The target is NADH-quinone oxidoreductase subunit C from Mesoaciditogaceae, or possibly one domain of it. Its site combines a face of beta strands, a neighbouring helix and nearby loops. The starting binder is an 82-residue miniprotein with two main helices joined by a long loop.

Target sequence: MADILDEIKSMDLKASRLGEWEFEVFTPKDRLASTLSYLKSKGFKAFMGLSCVDWIAEGNFELVYILQSYDLGLEAIVKTKIPRQRPVIESMGPLWKLCEVYEREMHEFFGIEFTGNPNLKPFFLENWLDIPPLRKDFDTLAFSEELFEFKEDETHGIESPKRIE

Starting binder: SKEEEIARLEREIAELQDFYRQVQSQDLRKPDIYELLKNIPPSFPPPPKRFSSGYRLLFRIQRELRRKMVELFQLKIELARQ

Computed backbone of the complex, before any changes:
Amino acid sequence: MADILDEIKSMDLKASRLGEWEFEVFTPKDRLASTLSYLKSKGFKAFMGLSCVDWIAEGNFELVYILQSYDLGLEAIVKTKIPRQRPVIESMGPLWKLCEVYEREMHEFFGIEFTGNPNLKPFFLENWLDIPPLRKDFDTLAFSEELFEFKEDETHGIESPKRIE
Amino acid sequence: SKEEEIARLEREIAELQDFYRQVQSQDLRKPDIYELLKNIPPSFPPPPKRFSSGYRLLFRIQRELRRKMVELFQLKIELARQ
């Protein structure tokens, strides 16, 4: 672990131990792909998940990429922040195809745009309203009252809901 | 009935959303995050093995919320078509 942490710090990224077998890395969004690619090359080949923390008071979303190396017995928590008001970031599908599935879920829950993901069209949640359901400013009761009023796209299709911006 | 299932799912989703907000308010790096949590939903017992951080818990909550919301949406469509 220490060698990996030292190499990451030499790349001018923040990294620290979280426990005996787990560490975290903070990266700007424009270096996320190179950071994840580096960790993959060091044996972190298992993509365990993608989650998001809503820092509403900061005006940021924090994306959390969870990787494991079975050979090293280590878990890497890679975090990057993006602006809540224009939440756009590059897809990591080129590194792990499975990531596209979780990116679609983040898009559905938080309204985050993953550029290069061909599967961002949500087909179960696309009729959700102006506020995606896991943002802290989402009102579950108000949403339930509007469920039967589907939002139409500009073409009067059922293909795409309005997106929150 | 479908109406009863819908009401159950709506309660479970609201409970999971509250749990998600609670988990999000903690320091997810803490190894004993489960000791800090209240009103843990029955479908989310503490894991039998050590999990070092709350990041896996956050991911599990998001996955379960999506599963329930898809089920709820499907039931509401089926009910509206009757």

The structures, and the effect of each change, are inferred from computation rather than measured. Every change is made in the binder, on the template, meaning the best design so far.

Step 1 combines Gln17Ala and Gln24Trp in the first helix with Met69Phe and Phe73Val in the second. The prediction places it far below the template. Gln17 only grazed the target, but Gln24 hydrogen-bonded to the backbone of target Asp54, while Met69 and Phe73 rested on target Phe109 and Phe124. The variant has no reliable pose, so the cause cannot be traced.

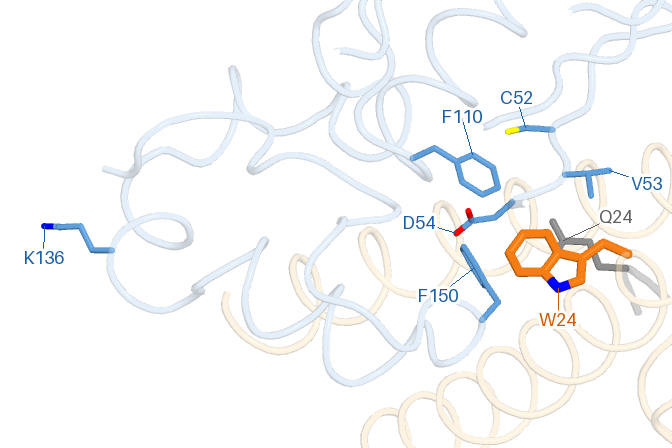
Gln24Trp near target Val53, Asp54 and Lys136, with the old side chain gray, the new one orange and target residues blue. Here and below, any dashes link polar atoms that lie close in one sampled model; the text follows the consensus of the predictions, so the two can differ.

Step 2 changes the second helix by Gln62Met. No net effect on binding is predicted. Methionine keeps glutamine's contact with target Met106 and adds Phe109, both suitable nonpolar partners. The pose shifts, however, and binder Arg66 swaps its salt bridge from target Glu108 to Glu105. The extra packing brings no evident advantage, and the template stays.

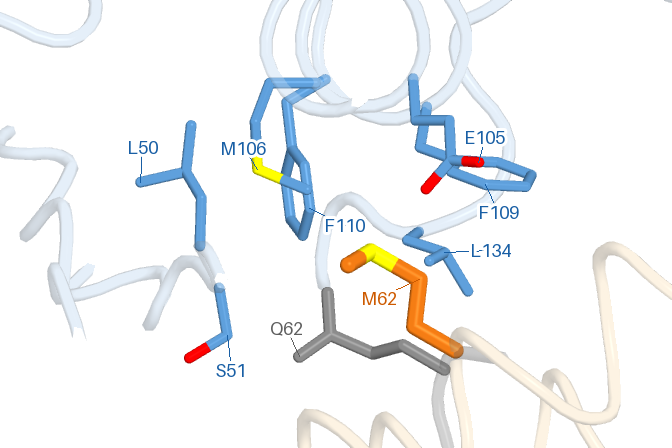
Gln62Met near target Met106, Phe109 and Phe110.

Step 3 makes Tyr55Ile, Leu58Gln, Arg63Ala and Met69Arg in the second helix. Predicted affinity falls steeply, and no dependable pose remains. Tyr55 lay across target Leu18, Val64, Ile77 and Lys79, and hydrogen-bonded to that lysine. Leu58 touched target Ser51, Arg63 paired with target Glu105, and Met69 covered target Phe109. Removing a ring, a salt bridge and two nonpolar side chains together is plausibly too much.

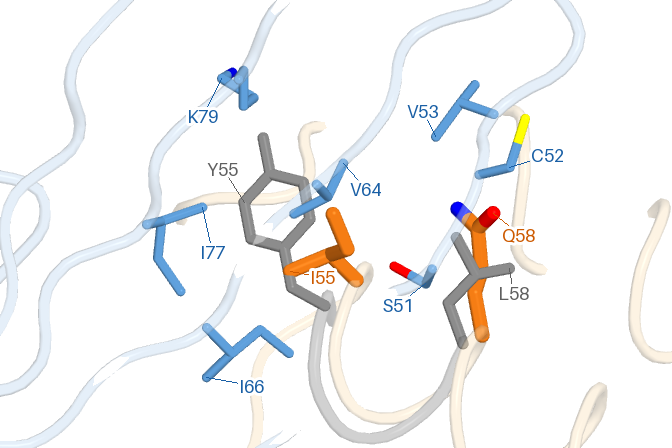
Tyr55Ile and Leu58Gln, laid onto the template's pose, near target Ser51, Val64, Ile77 and Lys79.

Step 4 introduces Arg56Met, Leu58Glu, Leu65Ser and Phe73Tyr on the same helix. The model suggests much weaker binding. Methionine cannot replace Arg56's salt bridge to target Glu75. Both leucines, formerly against target Ser51 and Phe109, turn polar, and the ring on target Phe124 gains a hydroxyl. With no trustworthy pose, these effects cannot be separated.

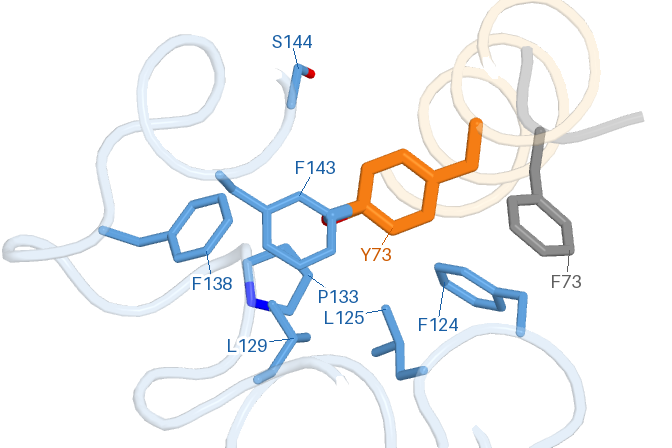
Phe73Tyr near target Phe124 and Leu125.

Step 5 is Gln17Leu, in the first helix. Predicted binding surpasses that of the template, and the variant takes its place. Glutamine just brushed target Phe138, and leucine has no persistent contact, so the gain may be indirect. In the shifted pose, binder Arg56 meets target Ile66, binder Gln62 hydrogen-bonds to target Ser51, and binder Arg66 pairs with target Glu105.

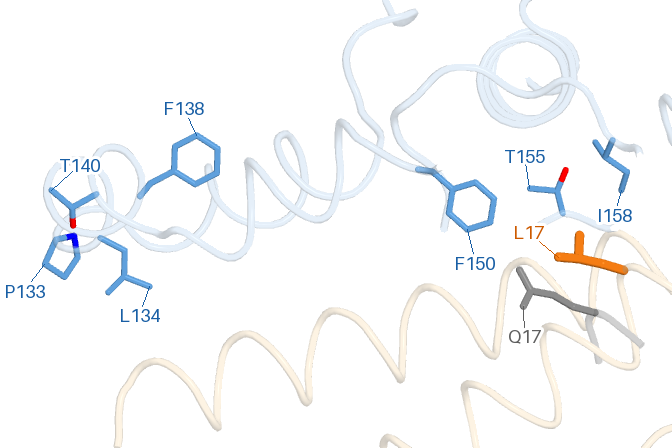
Gln17Leu near target Pro133, Leu134, Phe138 and Thr140.

Step 6 pairs Glu10Gln in the first helix with Arg29Ser in the loop. The prediction ranks it above the template, and both changes carry forward. Glu10 had no steady partner, whereas Gln10 lies on target Phe143 and hydrogen-bonds to the backbone of Glu146. Ser29 gives up arginine's contact with target Leu18 and trades its salt bridge to target Glu24 for a hydrogen bond. Binder Ile13 and Ala14 now reach target Thr140, Phe143 and Ser144. Losing a negative charge may let the helix approach this acidic stretch, although neither change is tested alone.

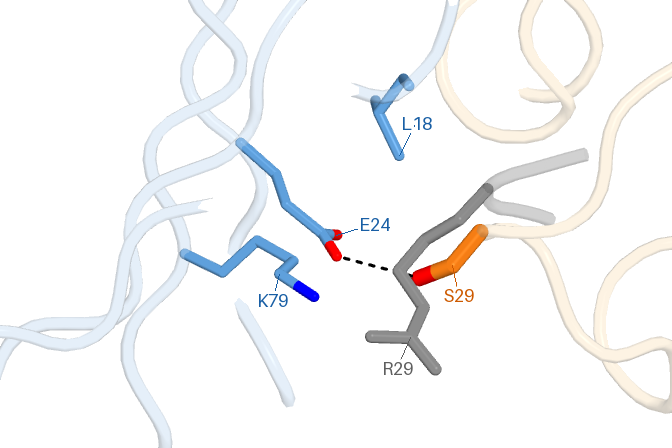
Arg29Ser near target Leu18, Glu24 and Lys79.

Step 7 changes the binder by Gln24Ile in the first helix and Ser53Arg in the loop. A large impairment of binding is predicted. Isoleucine still touches target Lys136 but loses Val53 and cannot make glutamine's hydrogen bond to the Asp54 backbone. Arg53 drops serine's hydrogen bond to target Glu22 and forms no salt bridge in return. Opposite charges evidently need suitable geometry too.

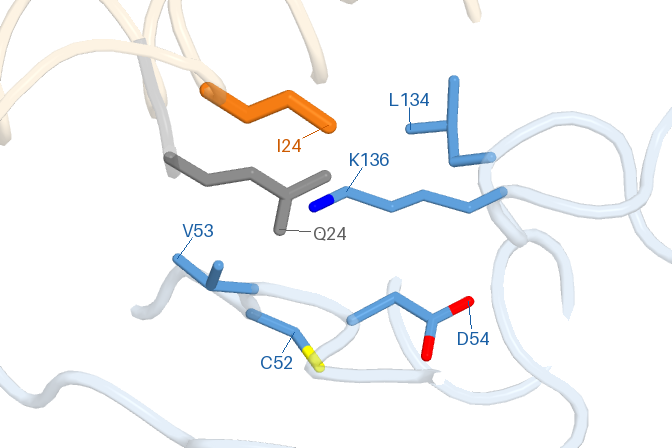
Gln24Ile near target Val53, Asp54 and Lys136.

Step 8 brings Gln10Trp, Arg21Tyr, Arg50Gln and Arg66Tyr. Computed affinity falls. Trp10 spreads over target Phe143, Ser144 and Phe148 and hydrogen-bonds to the serine, but loses the Glu146 backbone. Tyr21, also in the first helix, lacks arginine's hydrogen bonds to the backbone of target Arg135 and Phe138. Tyr66 adds packing on target Phe109 but reduces a salt bridge with Glu108 to a hydrogen bond. Loop position 50 has no lasting contact either way. The pose shifts, and the added ring contacts apparently fail to repay the losses.

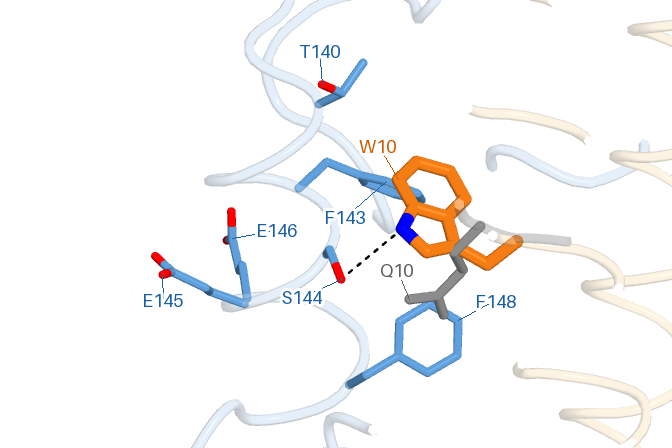
Gln10Trp near target Phe143, Ser144, Glu146 and Phe148.

Step 9 makes Tyr20Ser, Phe51Met, Phe59His and Met69Phe. The variant is expected to bind more strongly and becomes the template. Ser20 gives up tyrosine's contacts with target Cys52, Phe110 and Leu134, while loop position 51 stays without a partner. His59 keeps a ring against target Gly49 and Tyr102, exchanges Met48 for Ile66, and hydrogen-bonds to Ser51, a contact phenylalanine made through backbone. Phe69 holds target Phe109 and Pro133 and trades Phe124 for Leu125. Binder Gln62 picks up the hydrogen bond to the target Cys52 backbone, perhaps compensating for Tyr20. Credit belongs to the set.

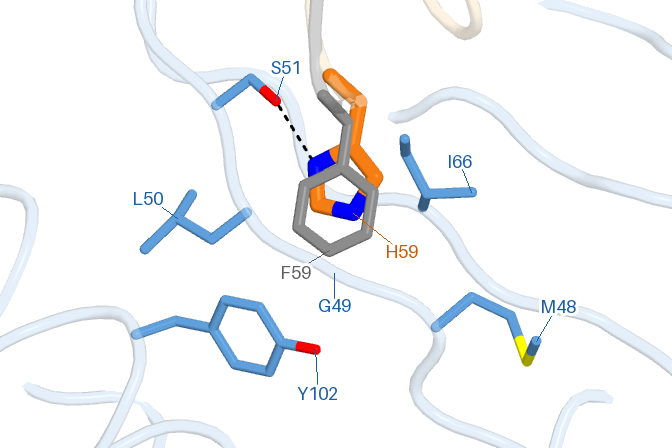
Phe59His near target Gly49, Ser51, Ile66 and Tyr102.

Step 10 tries Phe73Tyr and Ala80Phe, late in the second helix. The prediction puts it level with the template, which stays. Tyr73 keeps target Phe124 and adds a hydrogen bond to Glu126, while position 80 moves from target Phe150 to Glu152. The hydroxyl seems tolerated, making it a less likely culprit in step 4.

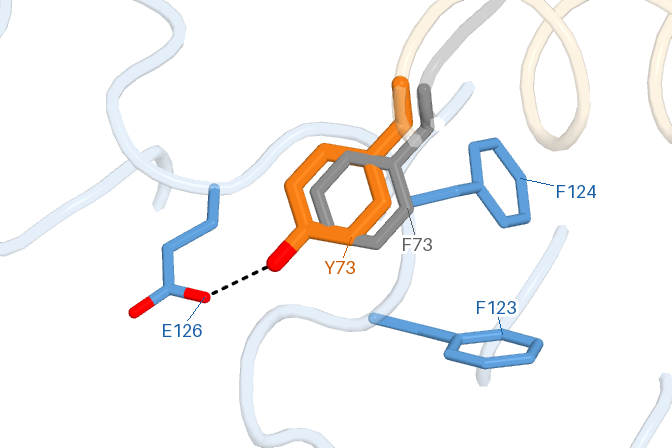
Phe73Tyr near target Phe123, Phe124 and Glu126.

Step 11 changes the second helix by Leu58Tyr, Arg66Phe, Phe73Ile and Leu79Tyr. Predicted binding is severely impaired. Tyr58 settles on target Val53, which leucine only skimmed, and position 79 remains unengaged. Phe66 gains nonpolar neighbours but cannot keep the salt bridge to target Glu105. Ile73 leaves target Phe124 for Trp128 and Phe143. The pose shifts and binder Gln10 loses its hold on target Phe143 and Glu146, so the damage appears to reach both helices.

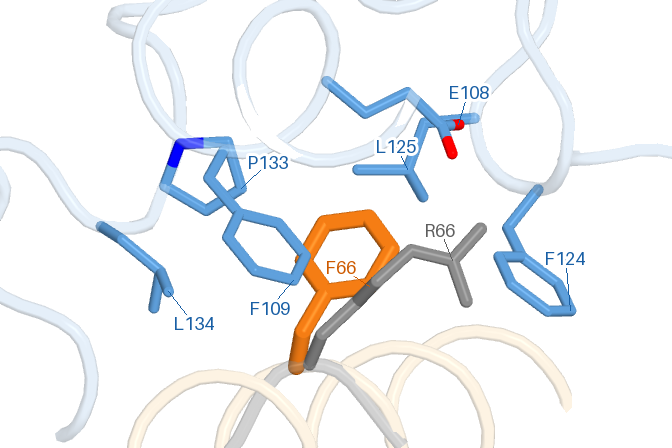
Arg66Phe, with the template laid onto the new pose, near target Glu108, Phe109 and Phe124.

Step 12 is Ser52His, in the loop. Predicted affinity stays about where it was, and the template is retained. Histidine loses serine's hydrogen bond to target Glu22 and finds no replacement. That bond looks dispensable, perhaps because binder Ser53 also serves this glutamate.

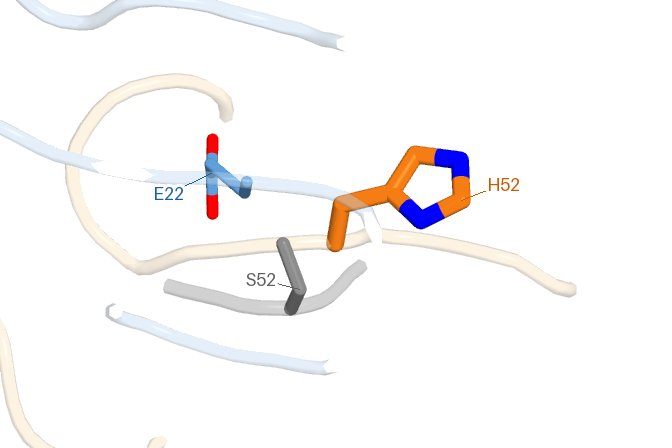
Ser52His near target Glu22.

Step 13 combines Arg11Gln in the first helix with Phe69Ile in the second. The variant is modelled as binding far less strongly. Position 11 hardly reaches target Ser144 with either side chain. Phe69 spanned target Phe109, Leu125 and Pro133, whereas isoleucine retains only Phe109. A shorter, branched side chain probably underfills this patch, though Arg11Gln may contribute.

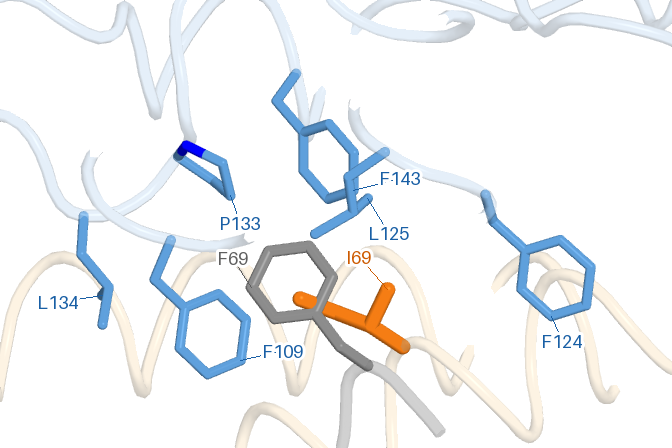
Phe69Ile near target Phe109, Leu125 and Pro133.

Step 14 is Ala14Glu, in the first helix. Computed binding trails that of the template by a wide margin. Alanine fitted against target Thr140 and Ser144. Glutamate hydrogen-bonds to Ser144 but loses that packing, and the bonds from binder Asp18 to target Thr140 and binder His59 to target Ser51 disappear. A long, charged side chain seems ill suited to a close approach beside the target's acidic residues.

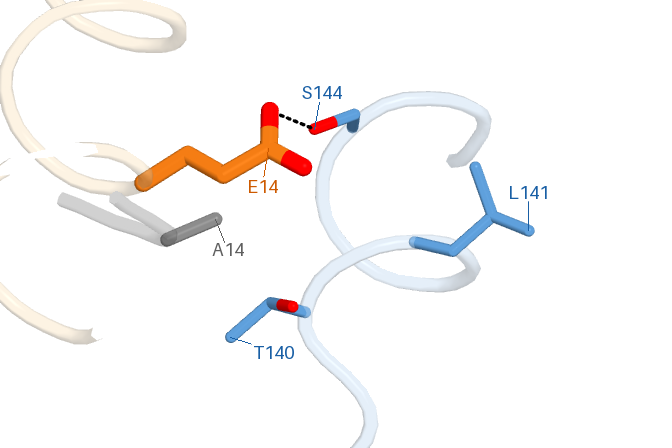
Ala14Glu near target Thr140, Leu141 and Ser144.

Step 15 pairs Arg11Gln with Arg66Tyr. The prediction places it below the template. Gln11 remains marginal at target Ser144. Tyr66 preserves arginine's packing on target Glu105, Phe109 and Phe124, but not the salt bridge to Glu105. Every variant with a ring at 66 has fared worse, which suggests the charge matters, though none isolates it. The milder drop here also hints that Phe69Ile contributed to the loss in step 13.

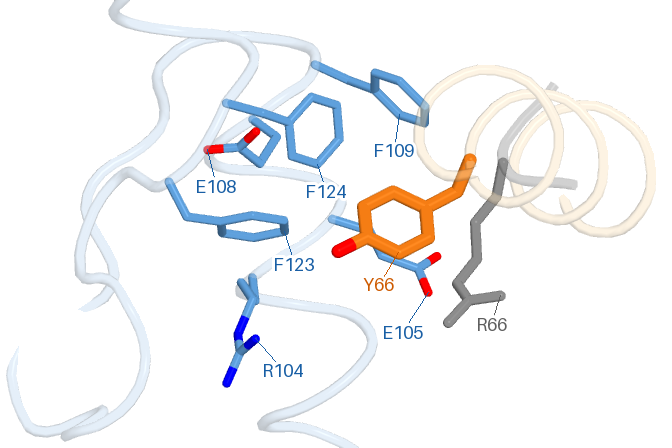
Arg66Tyr near target Glu105, Phe109 and Phe124.

Step 16 changes the binder by Ala14Asp, Ser52Gly, Leu79Ala and Ala80Leu. The predicted result is a large loss of binding. Asp14 only grazes target Thr140 and leaves Ser144, Gly52 all but releases target Glu22, and position 80 moves from target Phe150 to Lys151. Position 79 still has no partner. Binder Asp18 again loses target Thr140, echoing step 14 and pointing tentatively to the acid at 14.

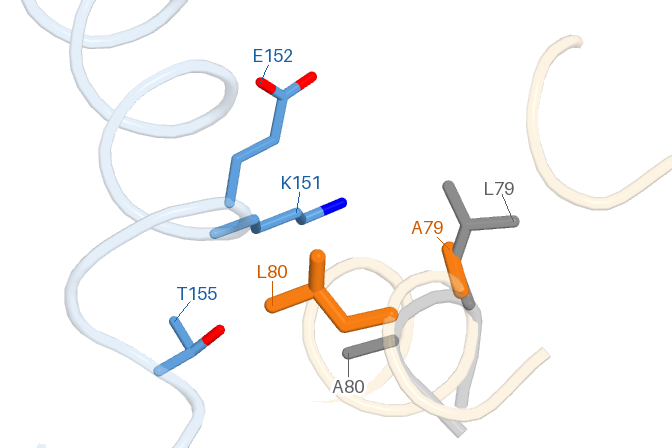
Ala80Leu and Leu79Ala, with the template laid onto the new pose, near target Lys151, Glu152 and Thr155.

Step 17 makes Ser1Gly, Ala14Asp, His59Phe and Leu79Ala. Expected affinity falls sharply. Positions 1 and 79 have no stable contacts before or after. Phe59 keeps histidine's packing partners and adds target Leu50, but lacks the hydrogen bond to Ser51. Asp14 hydrogen-bonds to target Thr140 in place of alanine's packing, while binder Gln10 loses both backbone bonds and binder Ile13 leaves target Phe143. The first helix again looks disturbed, so the cost of His59Phe is unclear.

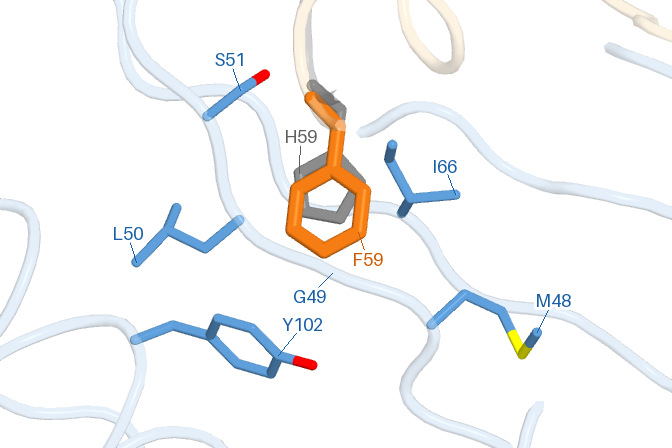
His59Phe near target Leu50, Ser51, Ile66 and Tyr102.

Step 18 is Ala14Leu. The variant is predicted to bind less strongly. Leucine keeps target Thr140 and Ser144 and adds Phe143, yet binder Gln10 loses its backbone hydrogen bonds and binder Leu17 loses target Thr140. Bulk alone therefore seems costly at 14, and the larger drop with glutamate suggests that charge adds to the penalty.

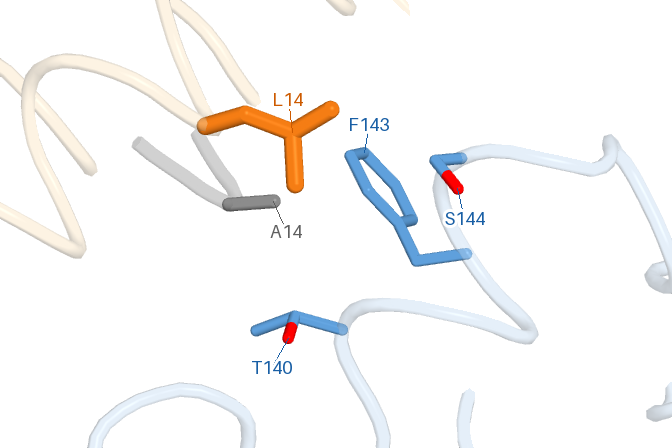
Ala14Leu near target Thr140, Phe143 and Ser144.

The best design is the template from step 9, carrying Glu10Gln, Gln17Leu, Tyr20Ser, Arg29Ser, Phe51Met, Phe59His and Met69Phe. Its interface is confidently modelled, and its predicted binding is far better than that of the start.

Final binder: SKEEEIARLQREIAELLDFSRQVQSQDLSKPDIYELLKNIPPSFPPPPKRMSSGYRLLHRIQRELRRKFVELFQLKIELARQ

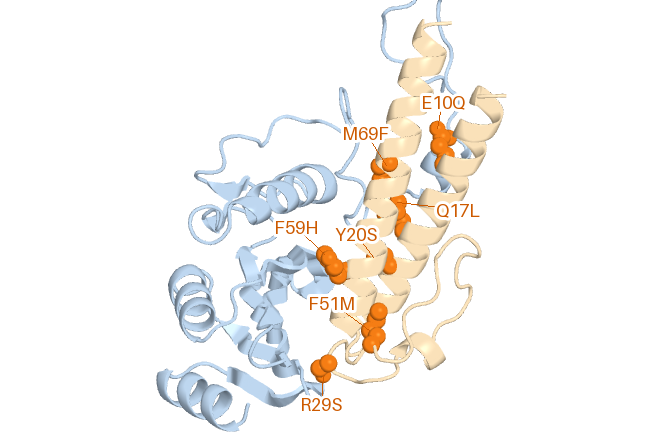
The final complex, with the target pale blue, the binder pale orange and side chains that differ from the start as orange spheres.

On the binder's first helix, the predictions favor a small residue at 14, against target Thr140 and Ser144, and leucine at 17, which ends up on target Leu134, Phe138 and Thr140. Around these, they favor side chains that hydrogen-bond to the target's backbone: Gln10, Arg21 and Gln24. In the loop, the favored design keeps Ser53 on target Glu22.

On the second helix, the favored design lays Tyr55 across the target's strands, with His59 and Gln62 bonding to target Ser51 and Cys52. Binder Arg56 pairs with target Glu75, and binder Arg63 and Arg66 with target Glu105. Rings at 69 and 73 cover the nonpolar patch around target Phe109 and Phe124. Most of these preferences rest on grouped changes, with position 14 the most directly tested.

The predictions argue against bulk or negative charge at 14 and, less firmly, against a smaller side chain at 69 or a ring in place of Arg66. Extra packing is not favored when it costs the hydrogen bonds and salt bridges that appear to hold the helices in position.